Researcher: The binder covers a patch of strands and adjoining loops on a cupin type-2 domain-containing protein from a Rhodospirillaceae bacterium.

The target sequence is MTHALAHTYDVSEREMIVETRDVRVHTLLLTAGQTIPWHKHSNVDDTFLCMTGKMTIRTDSEDAEISLKPGERYTAPAGVGHFVEPATDEGTKFLLIQAVGQHDYIPLDDPA

The starting 78-residue minibinder is RRLSMTKKEIYEKVKAAMKPNPKLPPEIAENFLELALDLQDIAEKGLERGDPEAIKAVEKVIKLLFDWFEDFYEKEFK

Predicted starting complex, target first:
Amino acid sequence: MTHALAHTYDVSEREMIVETRDVRVHTLLLTAGQTIPWHKHSNVDDTFLCMTGKMTIRTDSEDAEISLKPGERYTAPAGVGHFVEPATDEGTKFLLIQAVGQHDYIPLDDPA
Amino acid sequence: RRLSMTKKEIYEKVKAAMKPNPKLPPEIAENFLELALDLQDIAEKGLERGDPEAIKAVEKVIKLLFDWFEDFYEKEFK
């Protein structure tokens, strides 16, 4: 099966580390201009761990905007809309843990 | 035996991987510990939902994180 997000946005690298029924973990590399568009998941939390560069995560929750340097992490809970981009032209590589539950991908319009 | 590591074992592995270094931010070490504990909770929840493969998946991710942390530490202080 093709990766569930393969057709929704462009990434420079994506590696599936593990995939079970309820747990998916992969690494992604976003270079300048690449983003993960606004979306949410019904059942799983998205946990991001920055590995290289610097990343910005925007949410439609009270947390609004989160910056991560290597070694820092953030969890976007199930139901919370979020958007991800590199914070600098250097790009960012991060680990993404999507668990525990049935995976989906619900695109959202950009908030104004 | 079906679960990953105990809380004490996770703490000892994080402590060992940090090696004494005054430049390593303590927040990063704390974030690794908390992430490893969250991964253990993920494995337990997966098992409760009838996904026993979640245990092996989490163990692989914890190993990957400790390997990455060691490379991160070496790169920053080489």

How do they meet?

Modeller: The binder's second and third helices lie across hydrophobic target residues, including Val18, Leu49 and Ile97, with the target's charged Arg21, Asp22 and Arg73 alongside. Every structure and effect on binding here is a computational judgement, not a measurement.

Researcher: With the starting design as our template, would the p.Glu34Val + p.Leu35Tyr mutant bind more weakly or more strongly?

Modeller: More weakly, the prediction says. Valine gives up Glu34's salt bridge to the target's Arg73. Tyrosine keeps Leu35's contacts with target Leu49 and Arg73 and adds Thr47, but binder Leu39 loses target Ile97. Lost charge pairing or added bulk could be responsible.

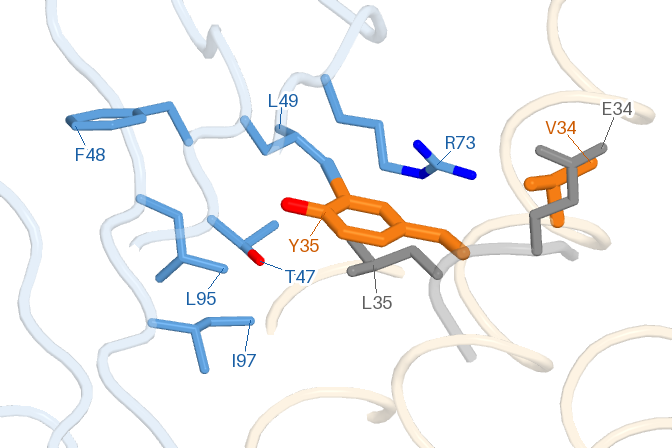
The p.Glu34Val + p.Leu35Tyr changes near target Thr47, Leu49 and Arg73, with old side chains gray, new ones orange and target residues blue. Dashes in these pictures mark polar contacts in a single prediction; the text counts only contacts that most of the models share.

Researcher: How does p.Glu53Asp affect the bound state?

Modeller: It is predicted to be essentially unaltered. The shorter acid, on the third helix, still rests against the target's Thr20.

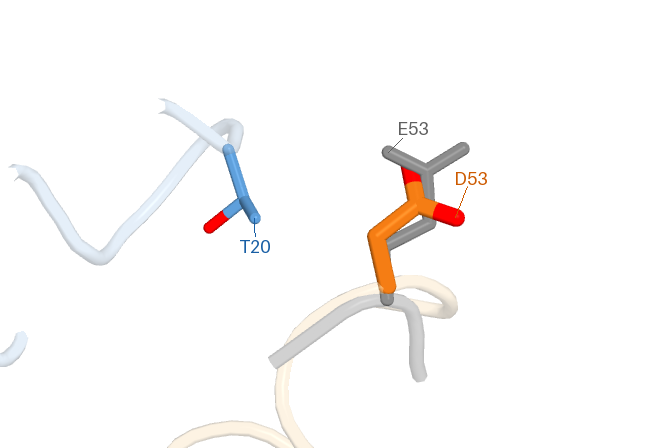
The p.Glu53Asp change beside target Thr20.

Researcher: Should p.Leu37Phe + p.Glu53Asp be avoided?

Modeller: Not necessarily; it is computed to be neutral. Neither side chain at 37 engages the target consistently, and Asp53 retains its contact.

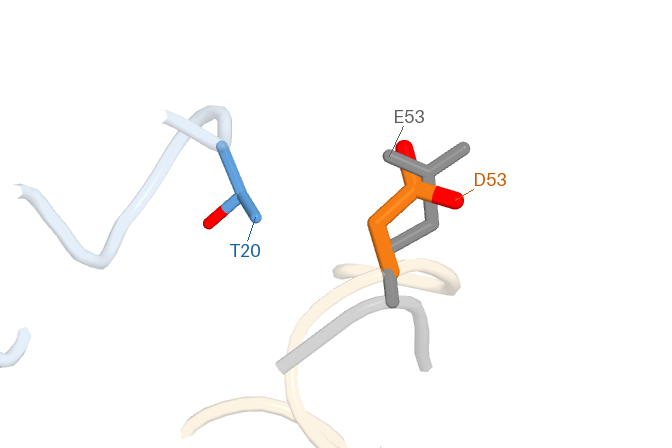
The p.Glu53Asp change in this pair, with target Thr20.

Researcher: Is p.Glu53Asp + p.Ala57Gln weaker or stronger than the template?

Modeller: Much weaker, by prediction. Ala57 sits against the target's Val18, and glutamine extends to Thr20 as well, while binder Asn31 loses a hydrogen bond to target Arg73. Since Asp53 alone is neutral, I infer that glutamine is too large or polar for this spot.

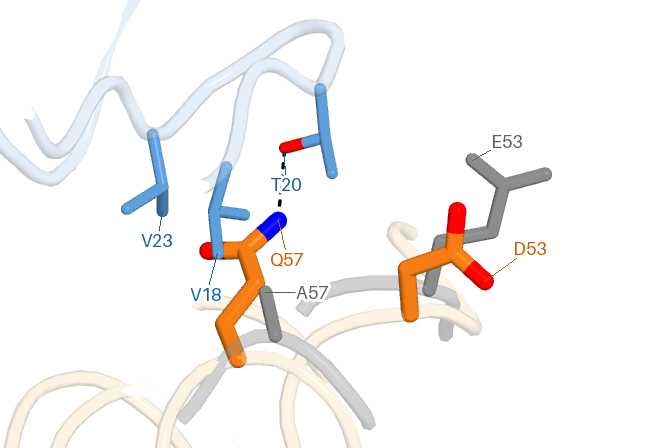
The p.Glu53Asp + p.Ala57Gln changes near target Val18, Thr20 and Val23.

Researcher: What is the impact of p.Pro20Glu + p.Gly46Ala?

Modeller: The modelled complex is stabilised, and this mutant becomes the template. Binder position 20 stays out of the interface. Gly46 grazes the target's Asp22 and Val100, and alanine also brushes Val23. Alanine may steady the second helix, but the two changes share the credit.

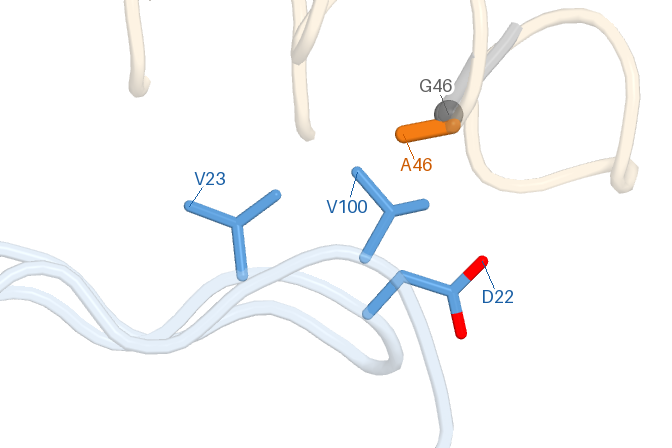
The p.Gly46Ala change near target Asp22, Val23 and Val100.

Researcher: Is p.Val58Ile one to avoid?

Modeller: Not particularly; predicted binding is about level. Isoleucine just reaches the target's Val23, which valine does not, while binder Ile42 loses its contact there.

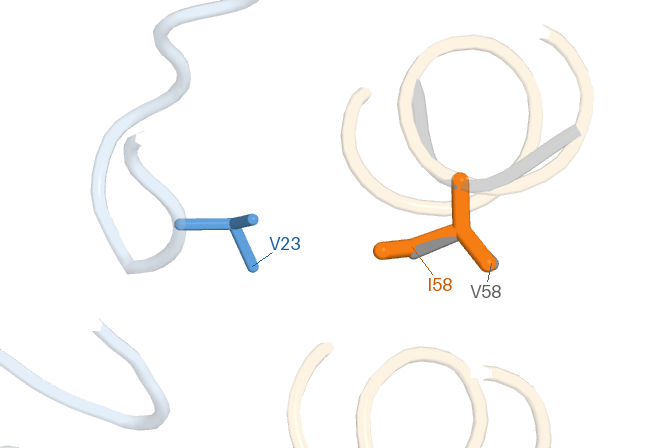
The p.Val58Ile change beside target Val23.

Researcher: Would p.Glu44Tyr weaken binding or strengthen it?

Modeller: Strengthen it, according to the prediction, so Tyr44 joins the template. Neither residue keeps contact with the target, and binder Asp38 even loses its salt bridge to target Arg73. The contacts do not explain the gain.

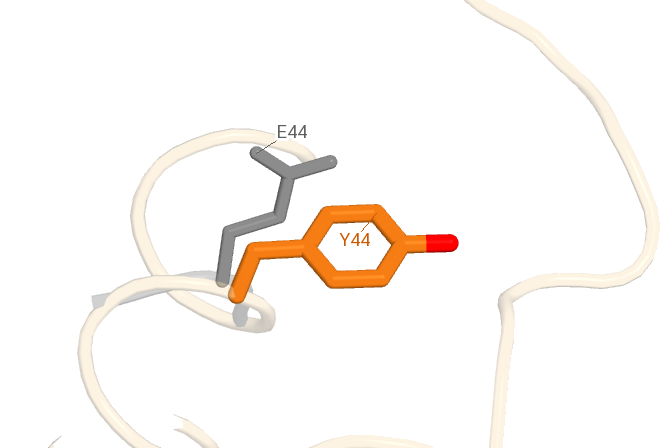
The p.Glu44Tyr change, with no target residue close enough to draw.

Researcher: How would you characterise p.Leu35Phe + p.Phe72His?

Modeller: As destabilising the modelled complex. Leu35 now rests on the target's Leu49, and phenylalanine spreads to Thr47, Arg73 and Ile97 too. Histidine at 72 keeps target Pro70 but lets go of Gly71. Binder Asp38 regains its salt bridge, while Ile42 loses target Val23 and Ala99. The ring at 35 may unsettle the helix, or the more polar histidine may fit poorly.

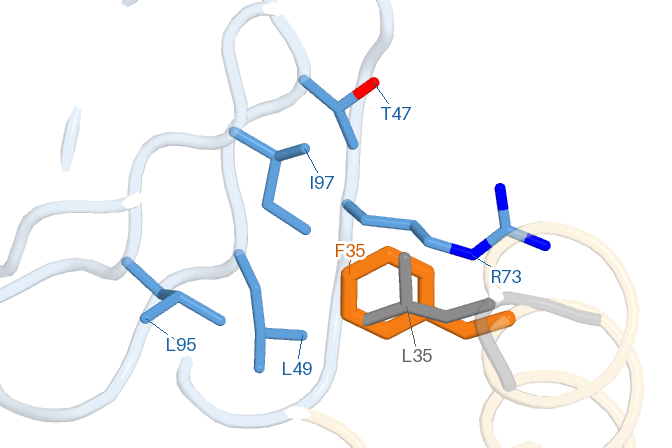
The p.Leu35Phe change among target Thr47, Leu49, Arg73, Leu95 and Ile97.

Researcher: Should we steer clear of p.Leu35Phe + p.Leu39Ile + p.Phe72Leu?

Modeller: Yes, predicted binding drops. Phe35 again spreads out, reaching target Leu95 too. Ile39 preserves the contact with target Ile97, but Leu72 only skims Pro70. Both mutants with Phe35 also remove Phe72, so their effects cannot be separated.

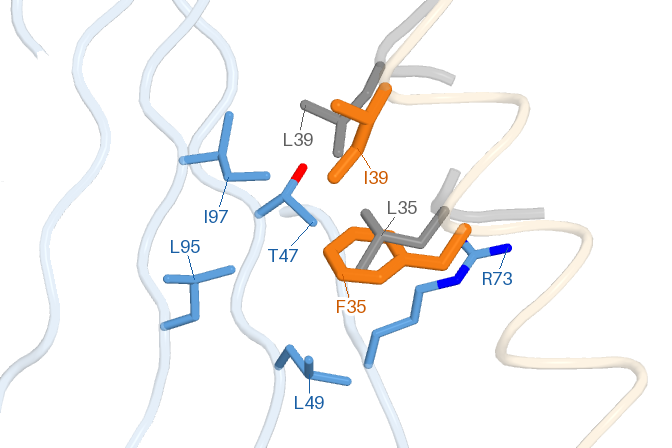
The p.Leu35Phe + p.Leu39Ile changes near target Leu49, Leu95 and Ile97.

Researcher: Which way does p.Arg49Glu + p.Glu53Tyr + p.Val61Lys move binding?

Modeller: Far weaker, computationally, and the binder can no longer be placed reliably. In the template, Arg49 pairs with the target's Asp22, Glu53 meets Thr20, and Val61 nestles against Val18 and Val25. Glutamate might repel Asp22, and lysine would put a charge on a hydrophobic patch, but both explanations are conjecture.

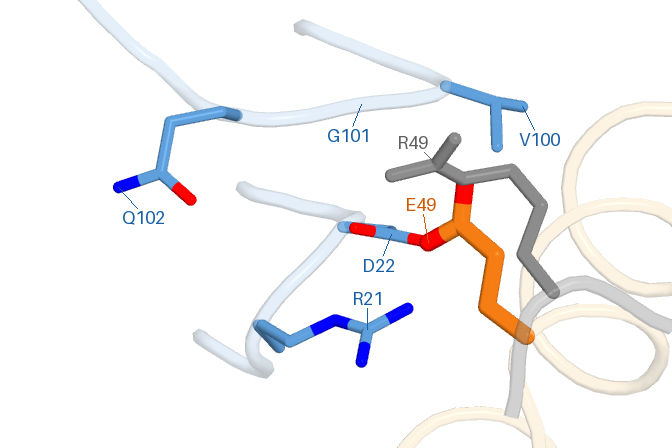
The p.Arg49Glu change, laid onto the template's pose, near target Arg21, Asp22 and Val100.

Researcher: What does p.Glu30Gln do to the bound state?

Modeller: Little, in the prediction. This second-helix position has no lasting target contact, charged or uncharged.

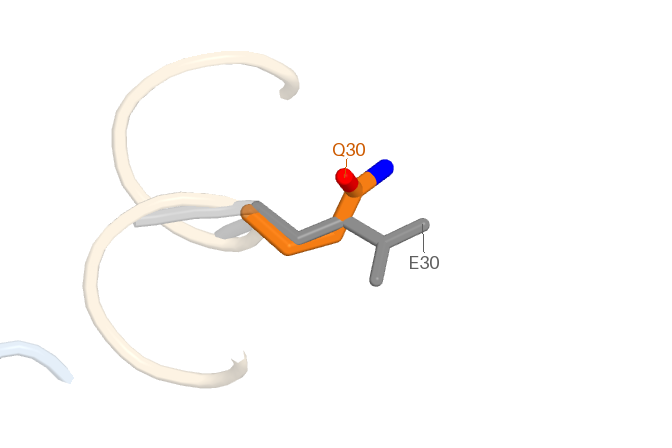
The p.Glu30Gln change, with no target residue within drawing range.

Researcher: Is there reason to avoid p.Glu30Gln + p.Lys45Arg + p.Leu64Val?

Modeller: Not really; it is predicted to be neutral. Gln30 stays clear, arginine lies against the target's Val100 as lysine does, and the smaller valine still reaches target Ile17.

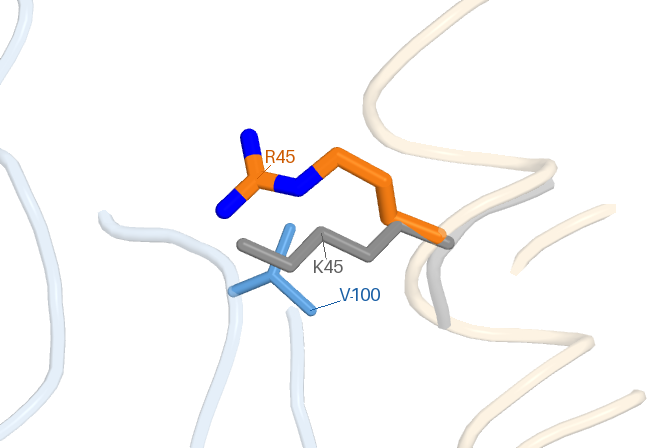
The p.Lys45Arg change beside target Val100.

Researcher: Would p.Pro52Lys bind more weakly or more strongly?

Modeller: Probably neither; the predictions are roughly equal. Neither residue at this early position in the third helix holds on to the target.

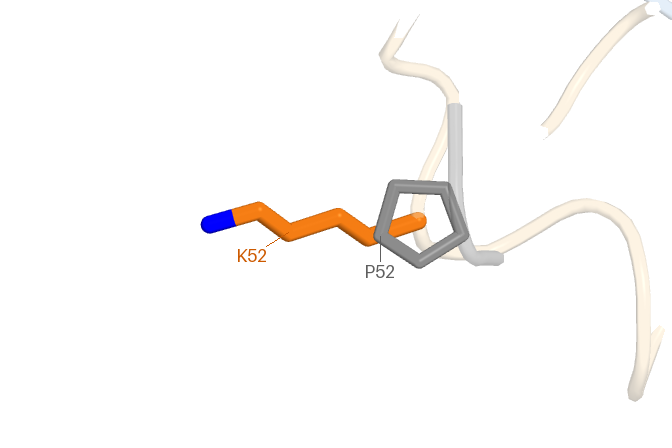
The p.Pro52Lys change, with no target residue near enough to show.

Researcher: What is the impact of p.Lys45Arg alone?

Modeller: The modelled bound state is about the same. Both side chains have long aliphatic stems, which presumably suit the target's Val100 equally.

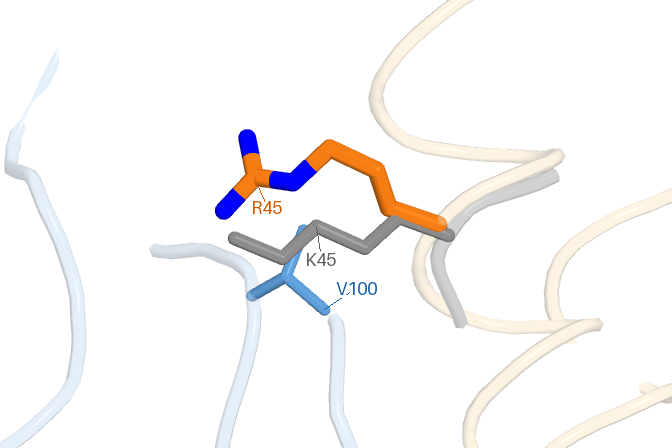
The lone p.Lys45Arg change next to target Val100.

Researcher: Should p.Glu34Arg + p.Arg49Leu + p.Leu65Phe be avoided?

Modeller: Yes, computed binding falls. Arg34 swaps a salt bridge with the target's Arg73 for a meeting of like charges. Leu49 keeps the binder's backbone hydrogen bond to target Arg21 but cannot pair with Asp22. Position 65 shifts from target Leu95 to target Leu49. Lost charge pairing is a plausible cause, though no change is isolated.

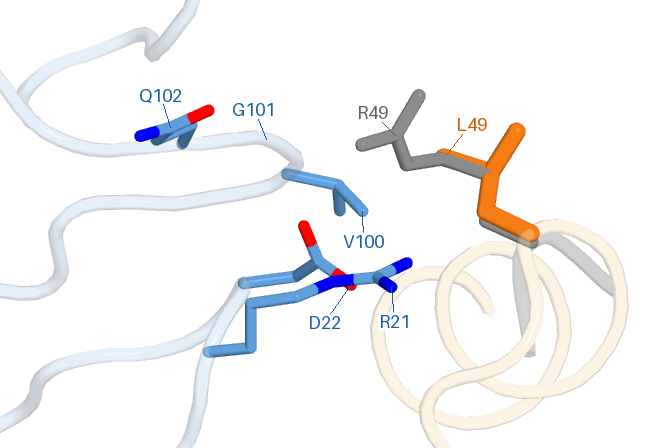
The p.Arg49Leu change near target Arg21, Asp22 and Val100.

Researcher: Is p.Glu53Asp + p.Lys78Arg weaker or stronger?

Modeller: Roughly equal, by prediction. Asp53 again meets the target's Thr20, and the binder's terminal residue stays uninvolved.

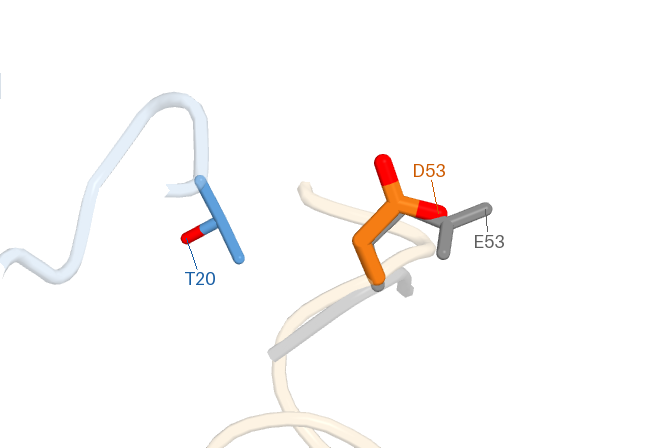
The p.Glu53Asp change against target Thr20.

Researcher: How does p.Lys45Arg + p.Glu59Asp + p.Ile62Met affect the complex?

Modeller: It is predicted to be stabilised, and all three changes enter the template. Arg45 keeps target Val100, positions 59 and 62 remain without stable target contacts, and binder Leu64 loses target Ile17. Arg45 alone is neutral, which points to the other changes or the combination, but the contacts offer no explanation.

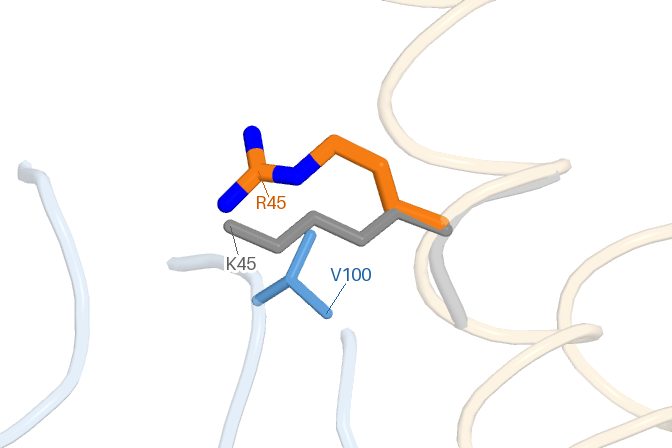
The p.Lys45Arg change in this mutant, with target Val100.

Researcher: Which design is best overall?

Modeller: That one, carrying p.Pro20Glu + p.Glu44Tyr + p.Lys45Arg + p.Gly46Ala + p.Glu59Asp + p.Ile62Met. Its predicted binding is far better than the starting design's, and its interface is confidently modelled.

Its sequence is RRLSMTKKEIYEKVKAAMKENPKLPPEIAENFLELALDLQDIAYRALERGDPEAIKAVDKVMKLLFDWFEDFYEKEFK

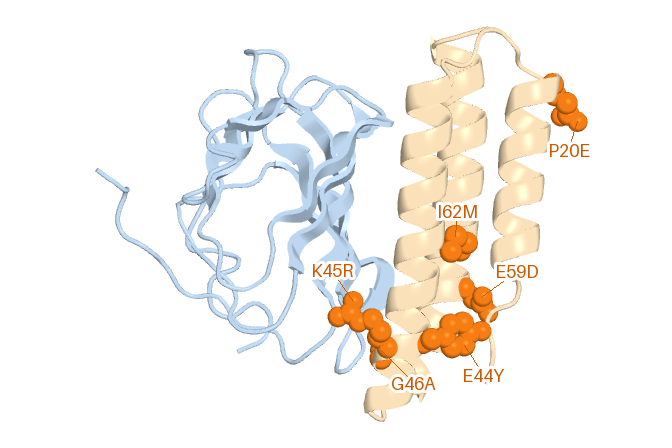
The final complex, with the target pale blue, the binder pale orange and side chains differing from the start as orange spheres.

Researcher: So what does this target want from a binder?

Modeller: The predictions favor keeping a hydrophobic face of moderately sized side chains: binder Leu35, Leu39, Ile42, Val61 and Leu65 against target Leu49, Ile97, Val23, Val25 and Leu95 respectively. Binder Trp68 and Phe72 supply rings over target Met51 and Pro70, and a small Ala57 suits target Val18.

Around that face, they favor an acid at binder 34 for target Arg73 and an arginine at 49 for target Asp22, with binder Asp51 hydrogen-bonding to the target's Thr20 to Asp22 loop. Either acid serves at 53, and lysine or arginine at 45.

They disfavor glutamine at 57 and, less certainly because the changes come in groups, aromatics at 35, lysine at 61, replacing Phe72 and breaking the charge pairs at 34 and 49. The predicted gains come from mutants that leave those positions intact and mostly alter residues at or beyond the interface's edge.